User: The target is a bacterial histidinol-phosphatase: MELDLSADGHVHTYLCGHATGTMEDYVIAAIDKGLQRITFLEHLEAGIDYAPRTWLCDDDFDFYFSEGDRLRSRYGDRLQIGLGVEVGYNPECPEVIIERLASRSWDRIGLSYHFHRLPDTRRHLNLLSRKRDNLEIMERYGCEELLSHYFDALIEAVATIPADVLCHLDAGLRHLPGRRFSGAHRQQIEVLLAAVRRSGMALEVNTSGFDLQGTPFPPTDILKRANELGIALIPGSDAHQPSDVGRYFDRLPELLSATRQPLPPSEKQH

The starting binder is a nanobody: QVQLVETGGGLVQPGGSLRLSCTASGFDFDENIMTWYRQAPGKQRELVAVILPDEVTTNYTDSVRGRFTISRDNTKNMVYLQMNSLKPEDTAVYYCNVHGYDSWGQGTQVTVSS

Structure prediction before any mutation:
Amino acid sequence: MELDLSADGHVHTYLCGHATGTMEDYVIAAIDKGLQRITFLEHLEAGIDYAPRTWLCDDDFDFYFSEGDRLRSRYGDRLQIGLGVEVGYNPECPEVIIERLASRSWDRIGLSYHFHRLPDTRRHLNLLSRKRDNLEIMERYGCEELLSHYFDALIEAVATIPADVLCHLDAGLRHLPGRRFSGAHRQQIEVLLAAVRRSGMALEVNTSGFDLQGTPFPPTDILKRANELGIALIPGSDAHQPSDVGRYFDRLPELLSATRQPLPPSEKQH
Amino acid sequence: QVQLVETGGGLVQPGGSLRLSCTASGFDFDENIMTWYRQAPGKQRELVAVILPDEVTTNYTDSVRGRFTISRDNTKNMVYLQMNSLKPEDTAVYYCNVHGYDSWGQGTQVTVSS
Repeated sequence: MELDLSADGHVHTYLCGHATGTMEDYVIAAIDKGLQRITFLEHLEAGIDYAPRTWLCDDDFDFYFSEGDRLRSRYGDRLQIGLGVEVGYNPECPEVIIERLASRSWDRIGLSYHFHRLPDTRRHLNLLSRKRDNLEIMERYGCEELLSHYFDALIEAVATIPADVLCHLDAGLRHLPGRRFSGAHRQQIEVLLAAVRRSGMALEVNTSGFDLQGTPFPPTDILKRANELGIALIPGSDAHQPSDVGRYFDRLPELLSATRQPLPPSEKQH
Repeated sequence: QVQLVETGGGLVQPGGSLRLSCTASGFDFDENIMTWYRQAPGKQRELVAVILPDEVTTNYTDSVRGRFTISRDNTKNMVYLQMNSLKPEDTAVYYCNVHGYDSWGQGTQVTVSS
């Protein structure tokens, strides 16, 4: 199983409201890093009650595609530029999400679960946030329960949404101190990997995890299991500033060798 | 509460200039991305220009690039749009906005007519 380290498959821009840098800044950063391809995966969410908005609305996507065309004309001889989307699953409106995805031509559709509706309100919690208010809510509702909902939603999403790649599989509650996966969560992850395999989706090796846990999302044990199941792996930096483009890709060859464990052919000599 | 007040619109001949101003309050101005939008009669609202909190990083829609200049003053909570070489197709109501917020002022009308 090989990773194409010349391509960063997951970057954002200021358009999502929680990243910095214009699309052009990311293109320049990718060229300066010696990458051959960059794929923007900007945020799409539907039916979410959360403020301020941290995803692109329709007029943001109009600008995104217009700017992407300009950048392809200007830089296309030096960098292949992909215009994709990172769609957040919402189990309350999957048909709206499918219609939104079908309304545009995407170079890549990445799938995530970012926002969980709280049982006592119509409000949503950003499960990947580092903001103190969100972390306090996570502590109040409980890490084990929220992670159980996170993995259940992803299992449903993989079966429902026609995506190309599952993004940062285990990033739910990534900023919560003391986050741990229980045995039940480990069973859910196994079911999720089987669903990814059945769907033909790739699994993202998200290098933002190096800053938080010293490994990508997902870590080596899950990557090894994905490899055993025959799931294709795709690297992504999840850059939210131009300087993060291609971050930690130089560490991935070691991780890839750790996930490849076929029996040597010499054992079958007889 | 986010409040946005746009001023400086008016009637101008093709090739003329206008300078729009926006007073913003109710949020942390110097940490937020500010935008100008416009909406022509019978059309959807479109993004025109963007300026980041650093006061220097900007971007524009293609139809105004080189003619319009967005600027901001973080000490005054003000956003500006200098519009030069105006064309009839620039006729619209112009709005400033905090990127990611669904709060809008009344806007200011710009009419370019010979």

Where do they meet?

Expert: With each chain numbered sequentially, not by an antibody scheme, binder Ile33, Val50 and Leu52 rest on target Tyr14. The binder's CDR3 loop meets Leu15, Pro52 and Arg53, while its Leu47, Asn59 and Arg65 reach a helix bearing Phe63 and Glu67. All structures and binding outcomes here are computed, with nothing measured in an assay.

User: Are Val50 to Gly, Gly100 to Lys and Tyr101 to Leu together expected to increase affinity?

Expert: No, a decrease is expected, and the mutant has no reliable pose. Gly50 removes a side chain from target Tyr14, Leu101 replaces the ring on target Pro52, and Lys100 may put positive charge beside target Arg53. Any of these could be responsible.

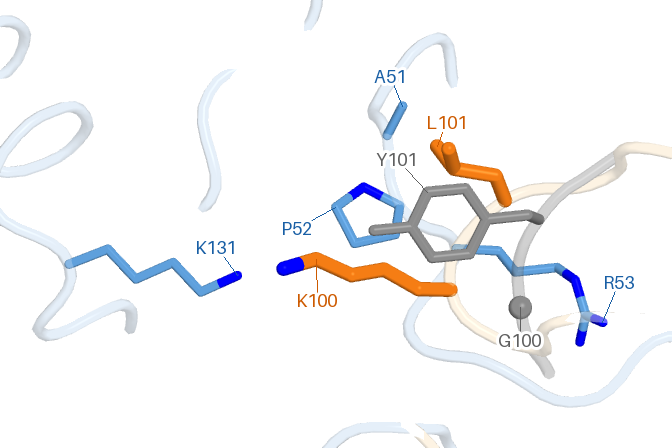
Gly100 to Lys and Tyr101 to Leu, overlaid on the earlier pose near target Pro52 and Arg53, with old side chains gray, new ones orange and target residues blue. Here and below, any dashes link polar atoms that lie close in one sampled model; only those that persist from model to model count as bonds in the text.

User: Does Ile33 to Val weaken the interaction?

Expert: Yes, it is predicted to weaken. Ile33, in CDR1, lies against target Tyr14. The mutant cannot be placed with confidence, but valine is one carbon smaller and may cover that ring less well.

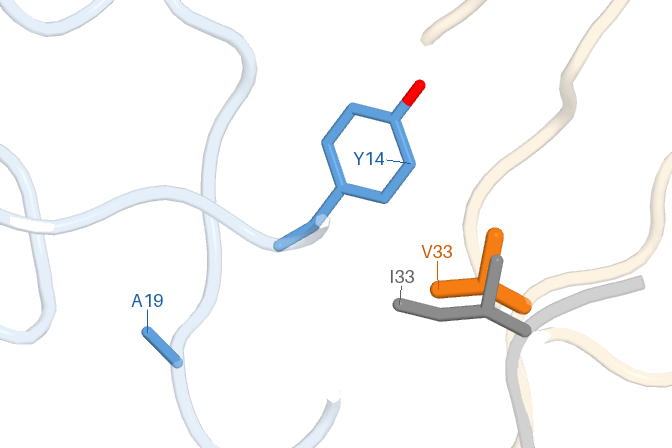
Ile33 to Val, beside target Tyr14 and Ala19.

User: If the binder carried Gly100 to Leu, would binding get stronger?

Expert: No, it is predicted to weaken instead. Gly100 shares a backbone hydrogen bond with target Arg53. Leucine may fit poorly there, though the uncertain pose leaves the cause open.

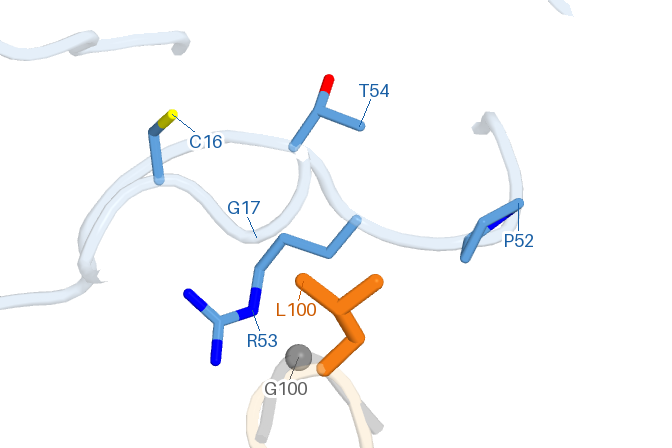
Gly100 to Leu, near target Gly17, Pro52 and Arg53.

User: Are Asp28 to Thr, Asn32 to Ser and Gly100 to Val expected to raise affinity?

Expert: Yes, an increase is expected, making this the running best. Positions 28 and 32, in CDR1, have no consistent target contact before or after. Val100 trades the backbone hydrogen bond for packing against target Gly17 and Arg53. A compact side chain may fit where leucine does not, but the three mutations share the credit.

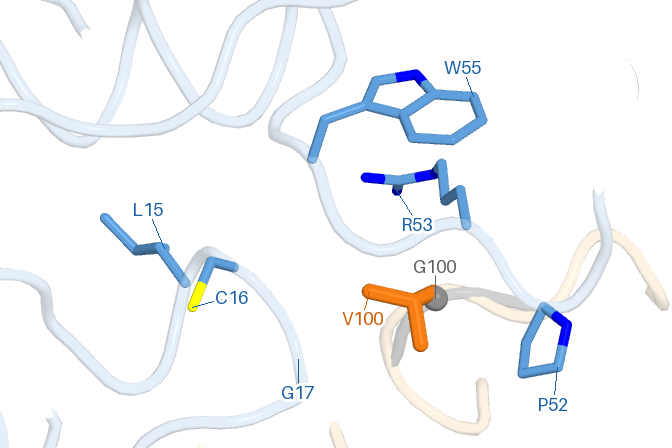
Gly100 to Val, near target Gly17 and Arg53.

User: Does Leu52 to Phe weaken the interaction?

Expert: No, it is predicted to tighten, and Phe52 is carried forward. Leucine at this CDR2 position touches only target Tyr14, whereas phenylalanine also reaches the loop residues Gly21 and Thr22. Binder His99 gains contact with Tyr14 too. The broader packing seems to outweigh a lost hydrogen bond between binder Asn59 and target Glu67.

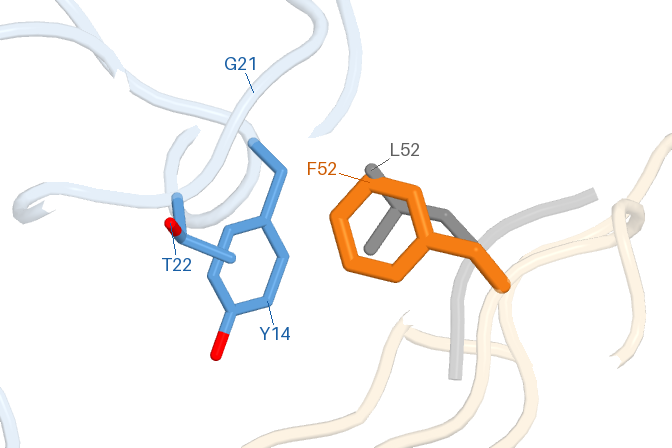
Leu52 to Phe, with target Tyr14, Gly21 and Thr22.

User: With Val50 to Met, Phe52 to Ile and His99 to Tyr, would binding get stronger?

Expert: No, it is predicted to weaken sharply, with no dependable pose. All three original residues touch target Tyr14, and His99 also hydrogen-bonds to the backbone of target Leu15. Losing the ring at 52 or crowding at 50 or 99 could each explain it.

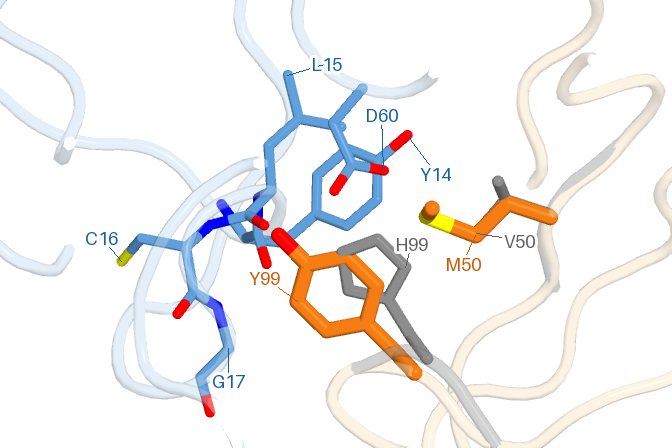
His99 to Tyr and Val50 to Met, overlaid on the earlier pose near target Tyr14 and Leu15.

User: Are Phe52 to Tyr, Asn59 to Leu and Asp102 to Phe expected to increase affinity?

Expert: No, a large decrease is expected, and the binder's placement is uncertain. Tyr52 adds a hydroxyl to a ring packed against the target, Leu59 replaces a polar residue on target Phe63, and Phe102 removes a negative charge that grazes target Arg53. Their effects cannot be separated.

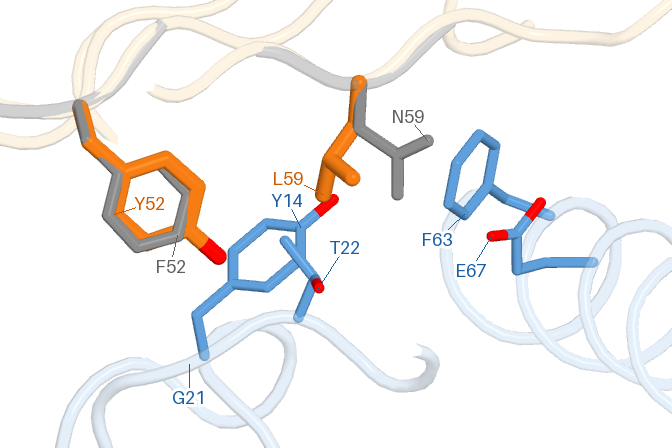
Phe52 to Tyr and Asn59 to Leu, overlaid on the earlier pose near target Tyr14, Thr22 and Phe63.

User: Does His99 to Arg weaken the interaction?

Expert: Yes, the prediction is weaker binding. Arginine keeps histidine's contacts with target Leu15 and adds a salt bridge to Asp60 and a backbone hydrogen bond to Arg53. Binder Val100 also gains contacts. However, Arg99 leaves target Tyr14 and sits near Arg53's positive charge, while binder Phe52 slips off target Gly21. Repulsion and disturbed packing plausibly outweigh the gains.

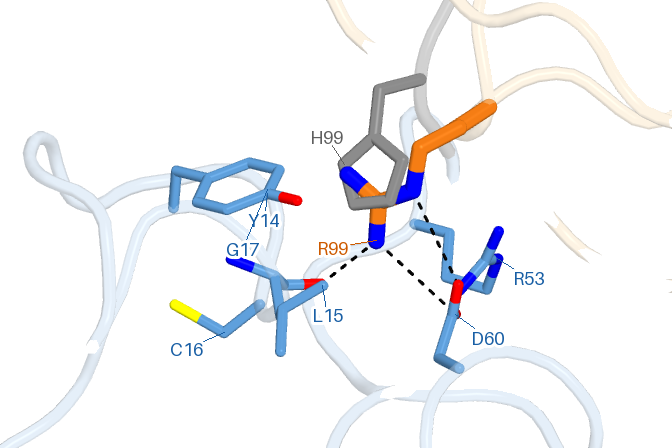
His99 to Arg, among target Tyr14, Leu15, Arg53 and Asp60.

User: If the binder carried Phe52 to Ser, would binding get stronger?

Expert: No, it is predicted to become much weaker. No trustworthy pose emerges, but small, polar serine presumably cannot span target Tyr14, Gly21 and Thr22 as the ring does.

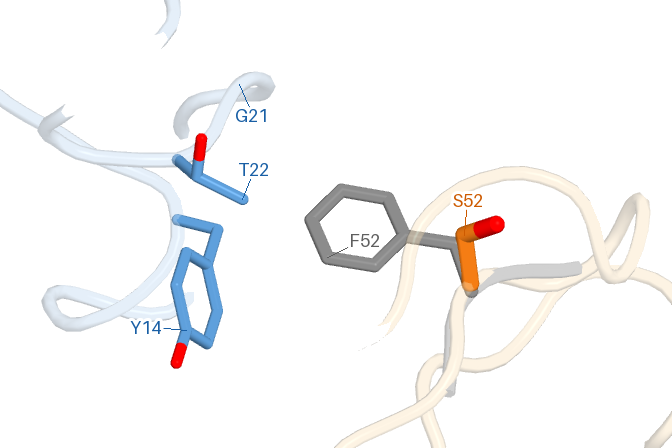
Phe52 to Ser, overlaid on the earlier pose beside target Tyr14, Gly21 and Thr22.

User: Are Ile33 to Leu, Phe52 to Tyr and Asp102 to Gly expected to raise affinity?

Expert: No, a steep drop is expected, without a settled pose. The mutations reshape two contacts with target Tyr14 and remove the acid near target Arg53. Both mutants with Tyr52 also lose Asp102, so the hydroxyl cannot be singled out.

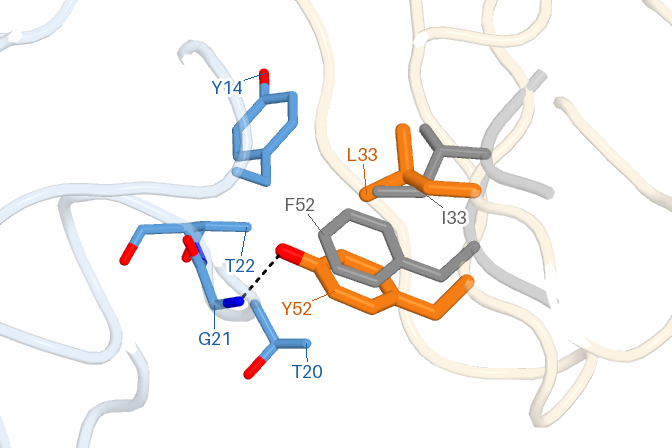
Phe52 to Tyr and Ile33 to Leu, near target Tyr14, Thr20, Gly21 and Thr22.

User: Does Asn59 to His weaken the interaction?

Expert: Yes, it is predicted to weaken greatly. Asn59, in CDR2, rests on target Phe63. The bulkier ring may not fit against that helix, although the mutant's pose is too uncertain to show this.

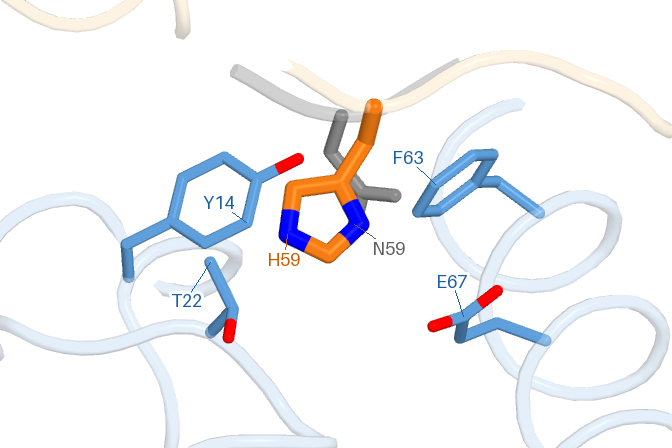
Asn59 to His, near target Tyr14, Thr22, Phe63 and Glu67.

User: If the binder carried Tyr101 to Thr, would binding get stronger?

Expert: No, much weaker binding is predicted, with no clear pose. Tyr101 lies against target Pro52. Aromatic rings pack well on proline, and threonine probably offers too little surface to substitute.

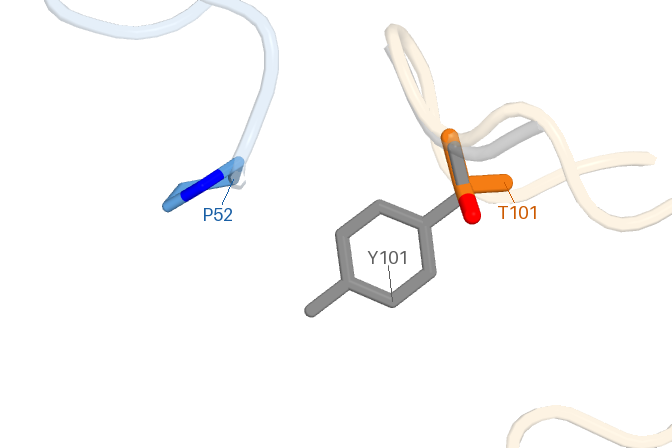
Tyr101 to Thr, beside target Pro52.

User: Is Ile33 to Phe expected to increase affinity?

Expert: Yes, a large increase is expected, and this becomes the running best. Phenylalanine keeps isoleucine's contact with target Tyr14 and extends to Thr20. Binder Asn59 now touches and hydrogen-bonds to Tyr14, while binder His99 loses contact with it. Given valine's result, this spot seems to reward a larger nonpolar surface.

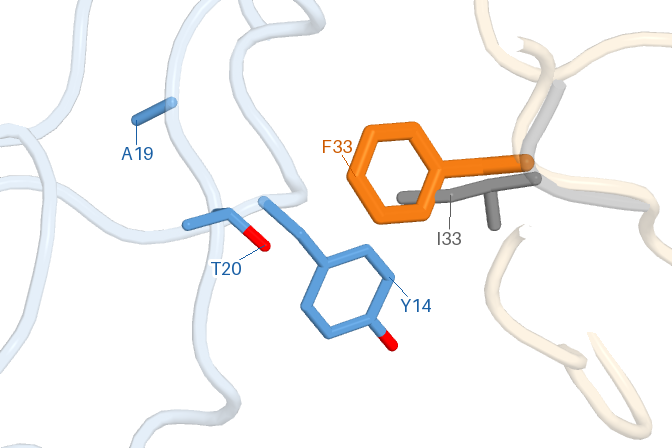
Ile33 to Phe, with target Tyr14, Ala19 and Thr20.

User: Does Phe52 to Leu weaken the interaction now?

Expert: Yes, it is predicted to weaken sharply, and the pose becomes unreliable. In the earlier design, leucine reaches target Tyr14 but not Gly21 or Thr22. Phe33 apparently cannot make up for that shorter reach.

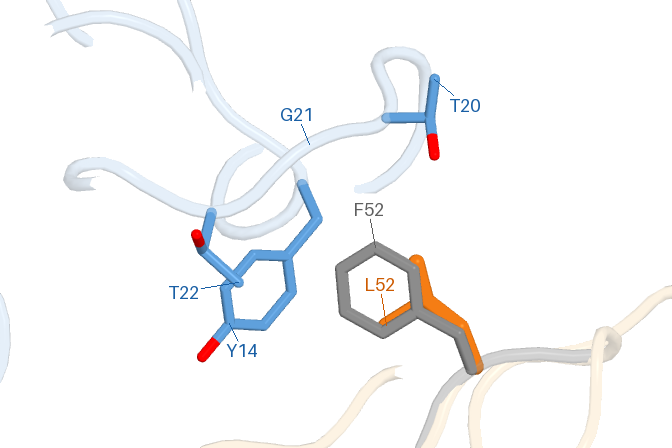
Phe52 to Leu, overlaid on the earlier pose near target Tyr14, Thr20, Gly21 and Thr22.

User: Which design is best overall?

Expert: The one combining Asp28 to Thr, Asn32 to Ser, Ile33 to Phe, Leu52 to Phe and Gly100 to Val. It has a confidently modelled interface and is predicted to bind far better than the starting nanobody.

Its sequence is: QVQLVETGGGLVQPGGSLRLSCTASGFTFDESFMTWYRQAPGKQRELVAVIFPDEVTTNYTDSVRGRFTISRDNTKNMVYLQMNSLKPEDTAVYYCNVHVYDSWGQGTQVTVSS

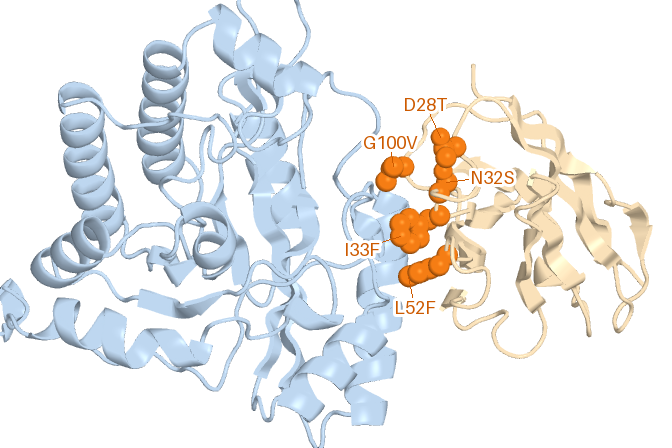
The final complex, with the target pale blue, the binder pale orange and side chains that differ from the start as orange spheres.

User: What does this target want from a binder?

Expert: The predictions favor enclosing target Tyr14, with phenylalanines at binder positions 33 and 52 that also reach the loop from Thr20 to Thr22. Val50 and the small, polar Asn59 complete that patch. In CDR3, they favor His99 on target Leu15 and an aromatic Tyr101 on Pro52. Compact Val100 suits Gly17 and Arg53, though it is never tested alone.

The best model also has salt bridges from binder Arg45, Arg65 and Asp102 to target Asp59, Glu67 and Arg53, respectively, and binder Leu47 and Thr61 against target Phe63. Their individual contributions are unknown.

The predictions argue against smaller side chains at 33, 52 and 101, histidine at 59, leucine at 100, and arginine at 99, even with its extra salt bridge.